The target was a DUF6894 domain-containing protein from Methylobacterium.

Target sequence: MPRYFFDVHDGGPDVDDTGTELAGPDEAYAKAKSLLPNIAREDIPKGGDQSTFTVLVRDEDDYPVYSATLTYSGVRLQR

Starting nanobody, numbered sequentially rather than by an antibody scheme: EVQLVESGGGLVQPGGSLRLSCAASGFTFSKYIMYWVRQAPGKGLEWVATIYNFPSVTYYVDSVKGRFTISRDNAKKSLYLQMNSLRAEDTAVYYCARLKKRRGRLRRRGGDFFYRGQGTLVTVSS

Co-folded model of the target and the binder:
């Protein structure tokens, strides 16, 4: 089975050198889409008002095949 | 042995530009993801930019997006950082970096997880 690697960029590199065996690219896209909200759930409470989370999917040749981005923006309102 | 040598730093006024260079040796440069990181006085290392080996996919810390451009030349084993619209908060020692290990995940880590050079000082001051 093909192996895919899921790198995260959320204010610093988090390079996946283990990878996951998946049936094909559609399964890799789906895994990236599920991974991104989980990272945001863990990290948004620890961060400031602006956060960008990117998952980059690489294949076995280290070629990027998918990129997904989630952006968090908070605004502190006047009181 | 892995060697990275940064150059191109200097004193520049706010709004100015500098181009940093990094010469790499001792490893197959074209097979590695490369990074720029920086350390402001009294602060820890901050990730600035990432460039993948093929195709040249890039990522930047939010504070430098639109102002900095990372690039590489695999034939010359060289990494570059074009810095435009420089601000006082960009003052730091800038390092070219490559990860030491590929196992596990390295998130917002200090410098012990990177090979890096001795750095090049960028001072942005009026």
């Amino acid at each position: 089975m093909p192996r895919y690697f899921f790198d995260v960029h959320d204010g610093g590199p988090d390079v996946d050198d283990t990878g996951t065996e998946l049936a094909g690219p559609d399964e890799a896209y789906a895994k990236a889409k599920s991974l991104l909200p989980n990272i945001a759930r863990e990290d948004i409470p620890k961060g400031g008002d602006q956060s960008t989370f990117t998952v980059l999917v690489r294949d076995e040749d280290d070629y990027p095949v998918y990129s997904a981005t989630l952006t968090y923006s908070g605004v502190r309102l006047q009181r | 042995e892995v060697q990275l040598v940064e150059s191109g730093g200097g004193l520049v006024q706010p709004g100015g530009s500098l181009r940093l260079s990094c010469a790499a040796s001792g490893f197959t440069f074209s097979k590695y993801i490369m990074y720029w990181v920086r350390q402001a006085p009294g602060k820890g290392l901050e990730w600035v930019a990432t460039i993948y080996n093929f195709p040249s996919v890039t990522y930047y810390v939010d504070s430098v997006k639109g102002r900095f451009t990372i690039s590489r030349d695999n034939a010359k084993k060289s990494l570059y950082l074009q810095m435009n619209s420089l601000r006082a908060e960009d003052t730091a020692v800038y390092y070219c970096a490559r990860l030491k290990k590929r196992r596990g995940r390295l998130r917002r880590r200090g410098g012990d997880f990177f090979y890096r050079g001795q750095g090049t000082l960028v001072t942005v001051s009026s």

All the structures and binding effects here came from computation, not from measurement.

The first step, Y52F, was predicted to lower affinity. In the starting design, Y52 in the binder's CDR2 hydrogen-bonded to target D7 and lay against target D7, H9, L56 and R58. Phenylalanine keeps the ring but drops the hydroxyl, so losing that bond was a likely cause, although the variant could not be placed reliably on the target.

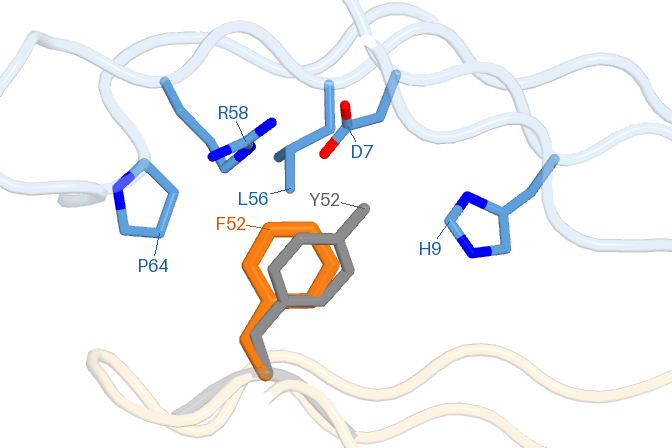
Y52F laid onto the earlier pose, with the old side chain in gray, the new one in orange, and target D7, H9, L56, R58 and P64 in blue. Only one of the repeated predictions is pictured each time, with dashes for its possible hydrogen bonds; the text counts only contacts that most of the models share.

With P55G, predicted affinity stayed about the same, and the start remained the running best. This CDR2 proline had rested against target Y63 and P64. The glycine variant's contacts were uncertain, but the result suggested that the proline ring contributed little.

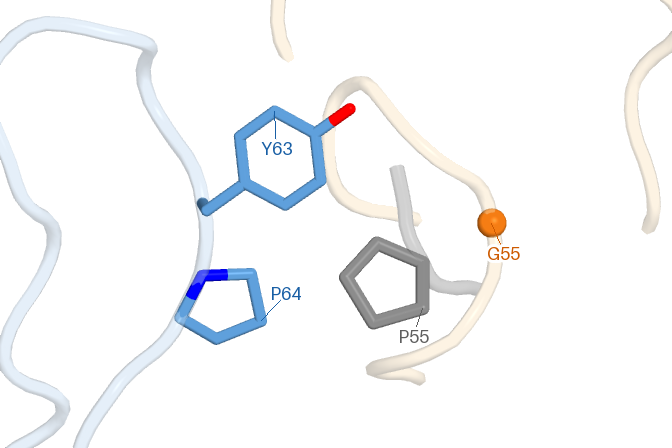
P55G beside target Y63 and P64.

Y59K weakened modelled binding. Binder Y59, also in CDR2, had sat against target H9 and T54. No dependable pose emerged for the lysine variant, but a charged tip may have been a poor match for a spot where close packing would limit its access to water.

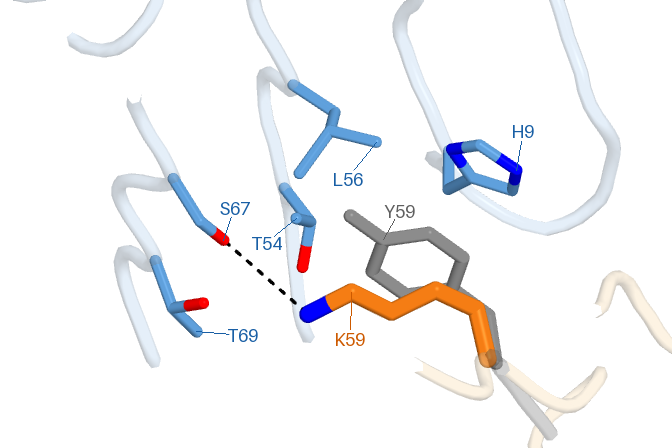
Y59K with target H9, T54, L56, S67 and T69.

The pair Y52F+R108F underperformed the running best in the predictions. Besides removing the hydroxyl that bonded to target D7, it replaced a CDR3 arginine that had touched target D10 and hydrogen-bonded to its backbone. The new geometry was unresolved, and since Y52F had already done worse alone, the effect of R108F remained unclear.

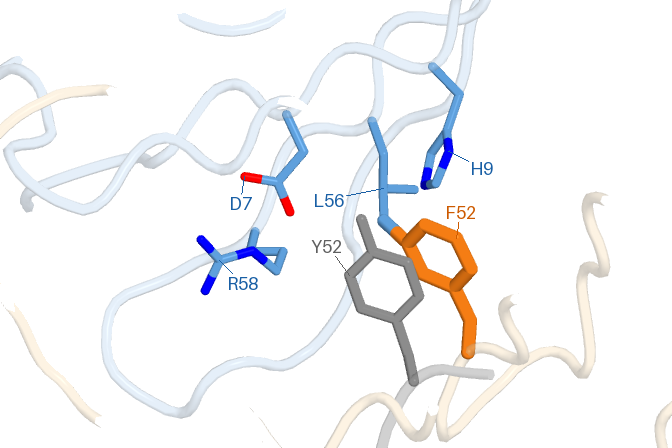
The Y52F change of the pair, among target D7, H9, L56 and R58.

Compared with the running best, Y52E produced looser computed binding. Glutamate removed the ring that had lain on target H9, L56 and R58, and would have brought a negative charge close to target D7. Lost packing and repulsion were both plausible, with no trustworthy structure to separate them.

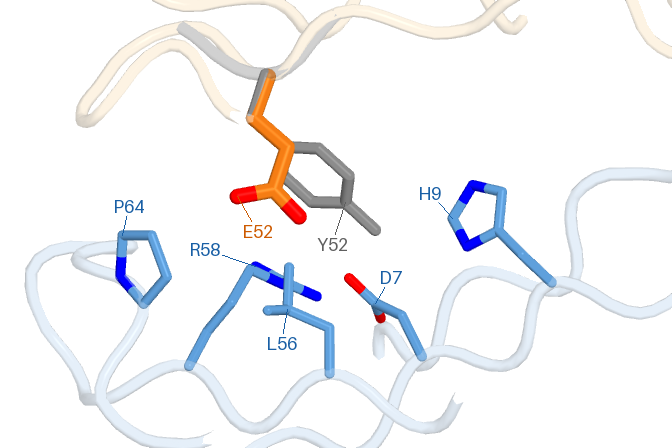
Y52E overlaid on the earlier pose, with target D7, H9, L56, R58 and P64.

The model suggested that Y35R+Y59F hindered recognition of the target. Binder Y35 in CDR1 had leaned on target P13, and binder Y59 on target H9 and T54. Aromatic rings pair well with proline, so arginine may have been a poor substitute, but neither change was tried alone and the variant's placement was uncertain.

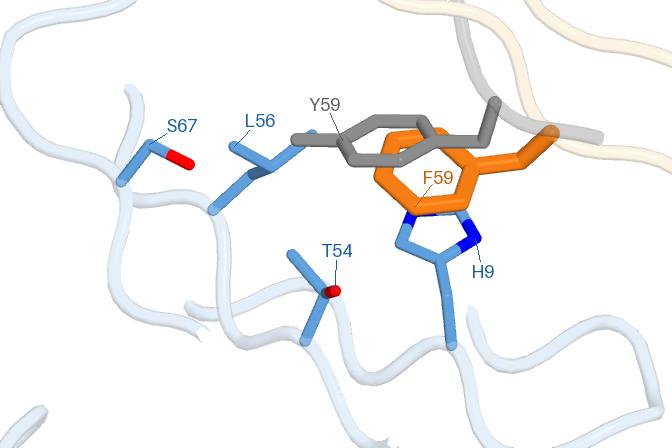
The Y59F change of the pair, near target H9, T54, L56 and S67.

Y52M came out as affinity-lowering in the calculations. Methionine is hydrophobic enough to suit target L56, but it offers neither a flat ring for target H9 and R58 nor a hydrogen-bond donor for target D7. Its contacts could not be established, though the result implied that hydrophobicity alone was insufficient here.

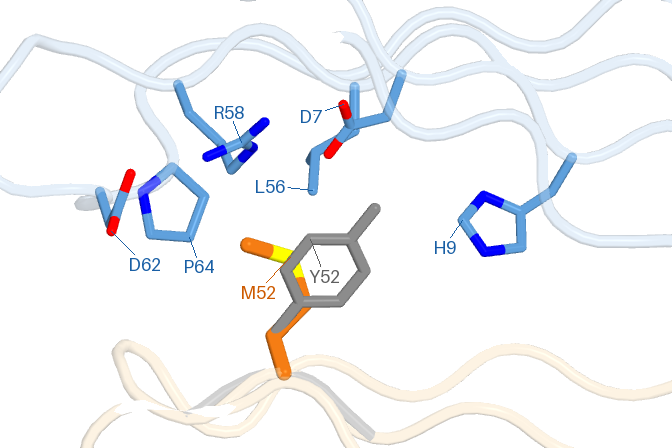
Y52M laid onto the earlier pose, with target D7, H9, L56, R58, D62 and P64.

Next came Y52F+F114P, and predicted affinity worsened. Binder F114 in CDR3 had made no lasting contact with the target, and the variant gave no clear pose. Proline might have distorted the base of the loop, but the missing hydroxyl at binder position 52 could have explained the result by itself.

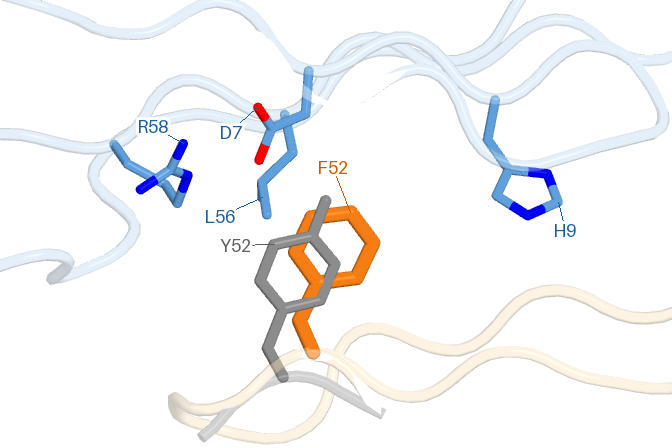
The Y52F change of this pair, with target D7, H9, L56 and R58.

Y59T weakened computed binding. Threonine replaced the tyrosine that had covered target H9 and T54 with a short side chain carrying a hydroxyl near the backbone. Its position was not reliably modelled, but together with the lysine result it hinted that this spot preferred a nonpolar contact surface.

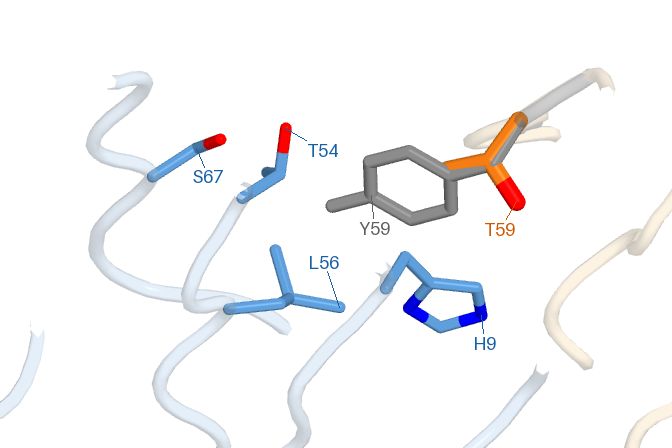
Y59T overlaid on the earlier pose, with target H9, T54, L56 and S67.

V57L roughly matched the running best in the predictions and was not kept. Binder V57 in CDR2 had nestled against target L56 and P64. Leucine could presumably serve the same hydrophobic patch, although there was no firm structure to confirm it.

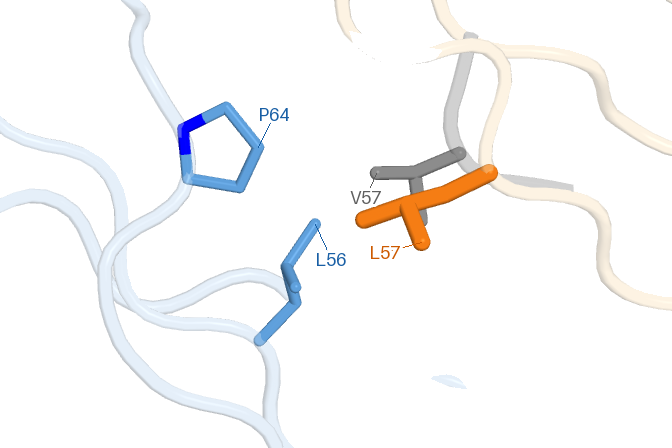
V57L next to target L56 and P64.

Against the running best, still the starting design, R102N+G104I gave looser predicted binding. Binder R102 in CDR3 had formed a salt bridge with target D62 and met target D17 through packing and a backbone hydrogen bond, despite lying near the positive target R58. Binder G104 had only grazed target V15, D17 and T18. Losing the charge or crowding a flexible loop could each have hurt, but the changes came together and the resulting pose was uncertain.

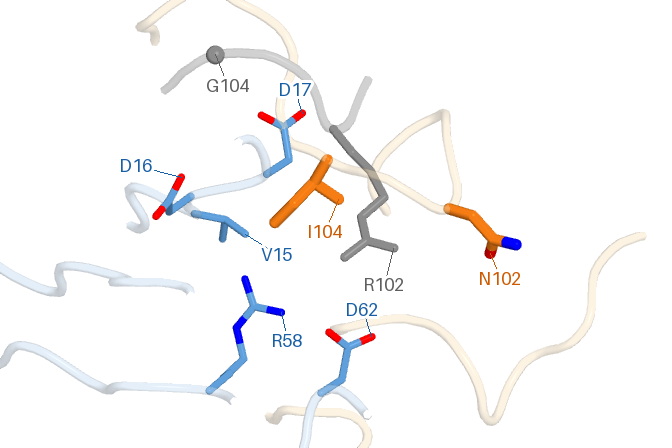
R102N+G104I laid onto the earlier pose, with target V15, D16, D17, R58 and D62.

The model indicated that Y52R hindered recognition. Arginine could in principle have paired with target D7, but it would also have approached target R58, and no convincing arrangement emerged. With phenylalanine, glutamate and methionine also falling short, the simplest inference was that the site favored tyrosine's ring and hydroxyl together.

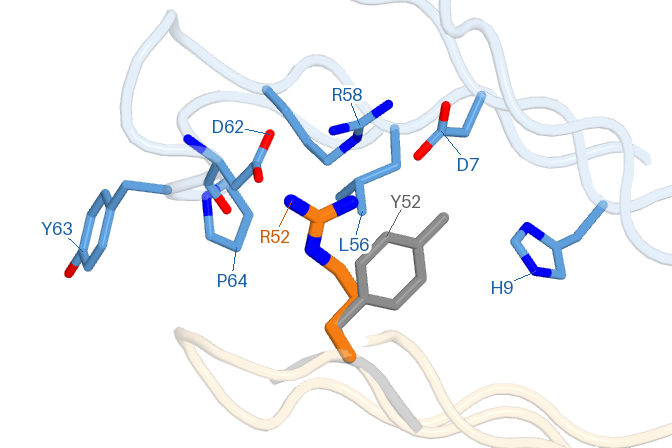
Y52R overlaid on the earlier pose, with target D7, H9, L56, R58, D62, Y63 and P64.

F54K+G111L was predicted to enhance affinity greatly, and it became the running best. Binder F54 in CDR2 had contacted only target Y63, whereas K54 lay along both Y63 and P64. Nearby, binder Y52 gained contact with target P64, and binder N53 now touched target Y63 and hydrogen-bonded to the backbone of target D62. Binder position 111 in CDR3 had no stable contact before or after. Lysine may have suited this acidic target loop, or leucine may have shaped CDR3 indirectly, but neither change could be credited alone.

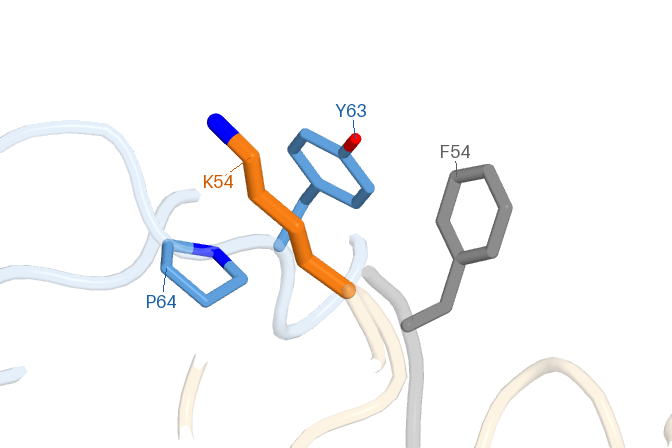
The F54K change of the pair, with target Y63 and P64.

With R103H added to that design, predicted affinity fell sharply. Binder R103 in CDR3 had only brushed target D17 and T18, while the histidine settled against target F5. Those contacts did not explain so large a drop, though losing a positive charge near an acidic surface may have contributed.

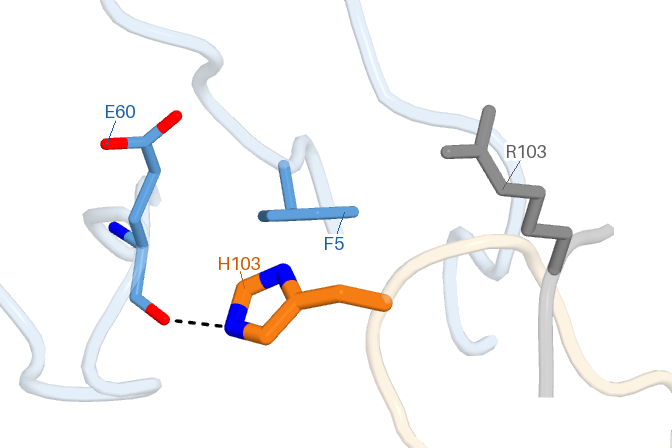
R103H with target F5 and E60, the old binder laid onto the new pose.

L106R strengthened modelled binding and was carried forward. Binder L106 in CDR3 had shared a backbone-to-backbone hydrogen bond with target V15, and R106 instead made a backbone hydrogen bond to target T18. The arginine formed no salt bridge, so the gain may have reflected a shift in how the loop lay, or a broader attraction to the acidic target.

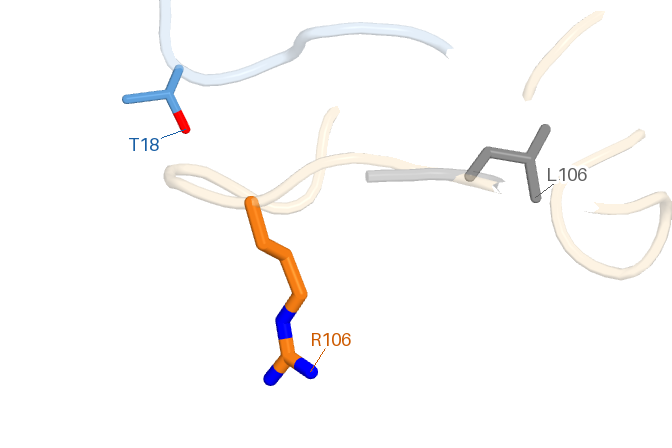
L106R with target T18, the old binder laid onto the new pose.

N53D fell far below the new running best in the predictions. Binder N53 had hydrogen-bonded to the backbone of target D61 and D62 and rested on target Y63. Aspartate has nearly the same shape, but it lacks the amide's donor group and would have brought a negative charge to an acidic loop. Both probably mattered, although the variant could not be positioned with confidence.

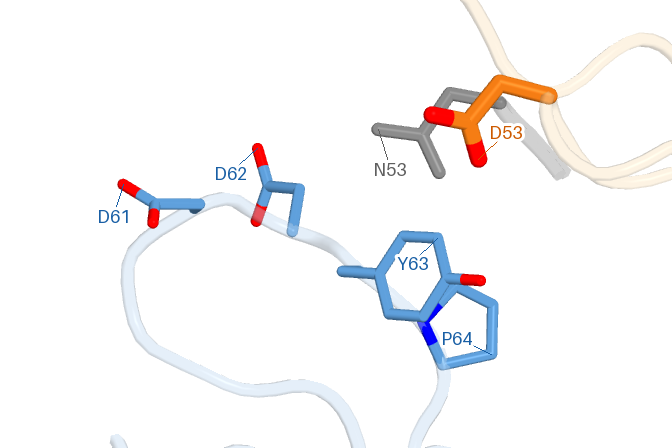
N53D beside target D61, D62, Y63 and P64.

Relative to the running best, L99M+G110M in CDR3 produced much looser computed binding. Binder M99 kept leucine's contact with target V15, but M110 lost the backbone-to-backbone hydrogen bond that glycine had made with target P13. Binder R106 and R107 also lost hydrogen bonds to target T18 and F6, respectively, and binder Y59 came away from target L56. A side chain at 110 may have displaced the loop, though that change was not tested separately.

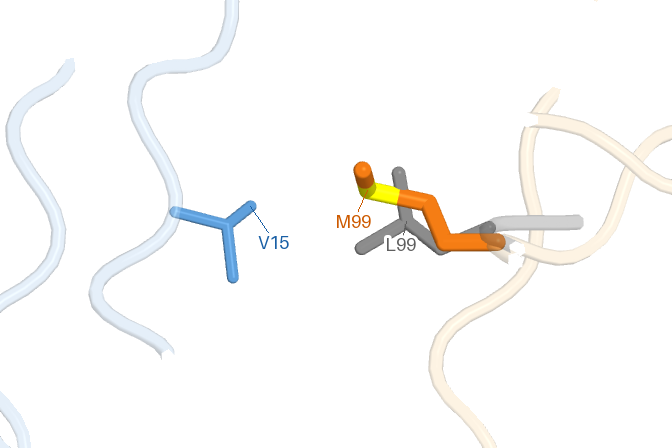
The L99M change of the pair, with target V15.

The model suggested that V57F+R107N severely hindered recognition. Binder F57 still touched target L56 and P64, as valine had. Binder R107 had formed a salt bridge with target D14, hydrogen-bonded to the backbone of target F6 and D14, and lain against target D14 and D16, whereas N107 held no lasting contact. Contacts from binder W47 to target G11, binder Y59 to target L56 and binder R106 to target T18 also disappeared. Losing the arginine looked the likelier cause, but the bulk of phenylalanine could not be ruled out.

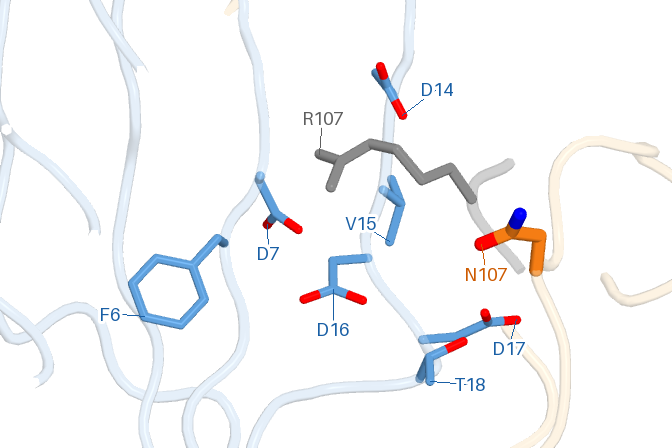
The R107N change of the pair, with target F6, D7 and D14 through T18.

Y59V was predicted to enhance affinity and became the running best. Valine kept tyrosine's contacts with target H9 and T54 but no longer reached target L56. Binder W47 and T50 both gained contact with target H9, and T50 hydrogen-bonded to it, while binder Y52 lost its bond to H9 and binder N53 lost its bond to the backbone of target D61. A compact nonpolar side chain may have let its neighbors close around the histidine. Similarly sized threonine had done worse, perhaps because it is polar, though it was tried in an earlier background.

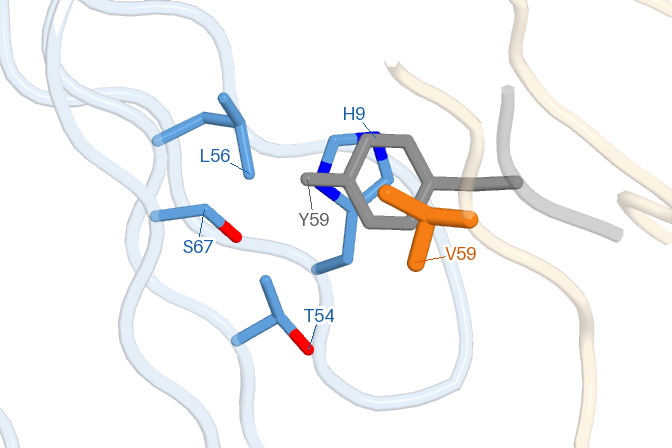
Y59V with target H9, T54, L56 and S67.

The best design overall carried F54K+Y59V+L106R+G111L. It was predicted to bind far better than the start, and its interface was modelled with confidence.

Final sequence: EVQLVESGGGLVQPGGSLRLSCAASGFTFSKYIMYWVRQAPGKGLEWVATIYNKPSVTVYVDSVKGRFTISRDNAKKSLYLQMNSLRAEDTAVYYCARLKKRRGRRRRRGLDFFYRGQGTLVTVSS

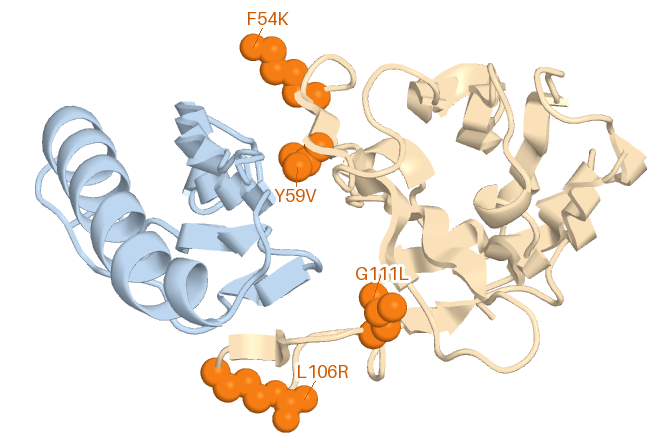
The whole final complex, with the target in pale blue, the binder in pale orange and the side chains that differ from the start as orange spheres.

Taken together, the predictions favored a binder whose CDR2 fitted closely over the target's strands and the loop from D61 to P64. That meant tyrosine at binder position 52, bonding to target D7 and lying on target H9, L56, R58 and P64, and a neutral hydrogen-bond donor at 53 for the backbone of target D62. Binder position 57 accepted valine or leucine, and 59 did best with valine, leaving binder W47 and T50 against target H9. Lysine at 54 and leucine at 111 were favored as a pair. In the final model, binder L111 joined Y35, W47 and F114 around target P13, while binder L99 covered target V15.

In CDR3, the predictions favored an arginine-rich loop running along target P13 to T18. Binder R102, R107, R108 and R109 made salt bridges among target D14, D16, D17 and D62, while binder R106, R108 and G110 paired backbone to backbone with the target. The predictions argued against replacing binder Y52, or placing aspartate at 53, lysine or threonine at 59, or histidine at 103. With less certainty, because those changes came in pairs, they also disfavored giving up binder Y35, R102 or R107, or adding bulky side chains at G104 and G110.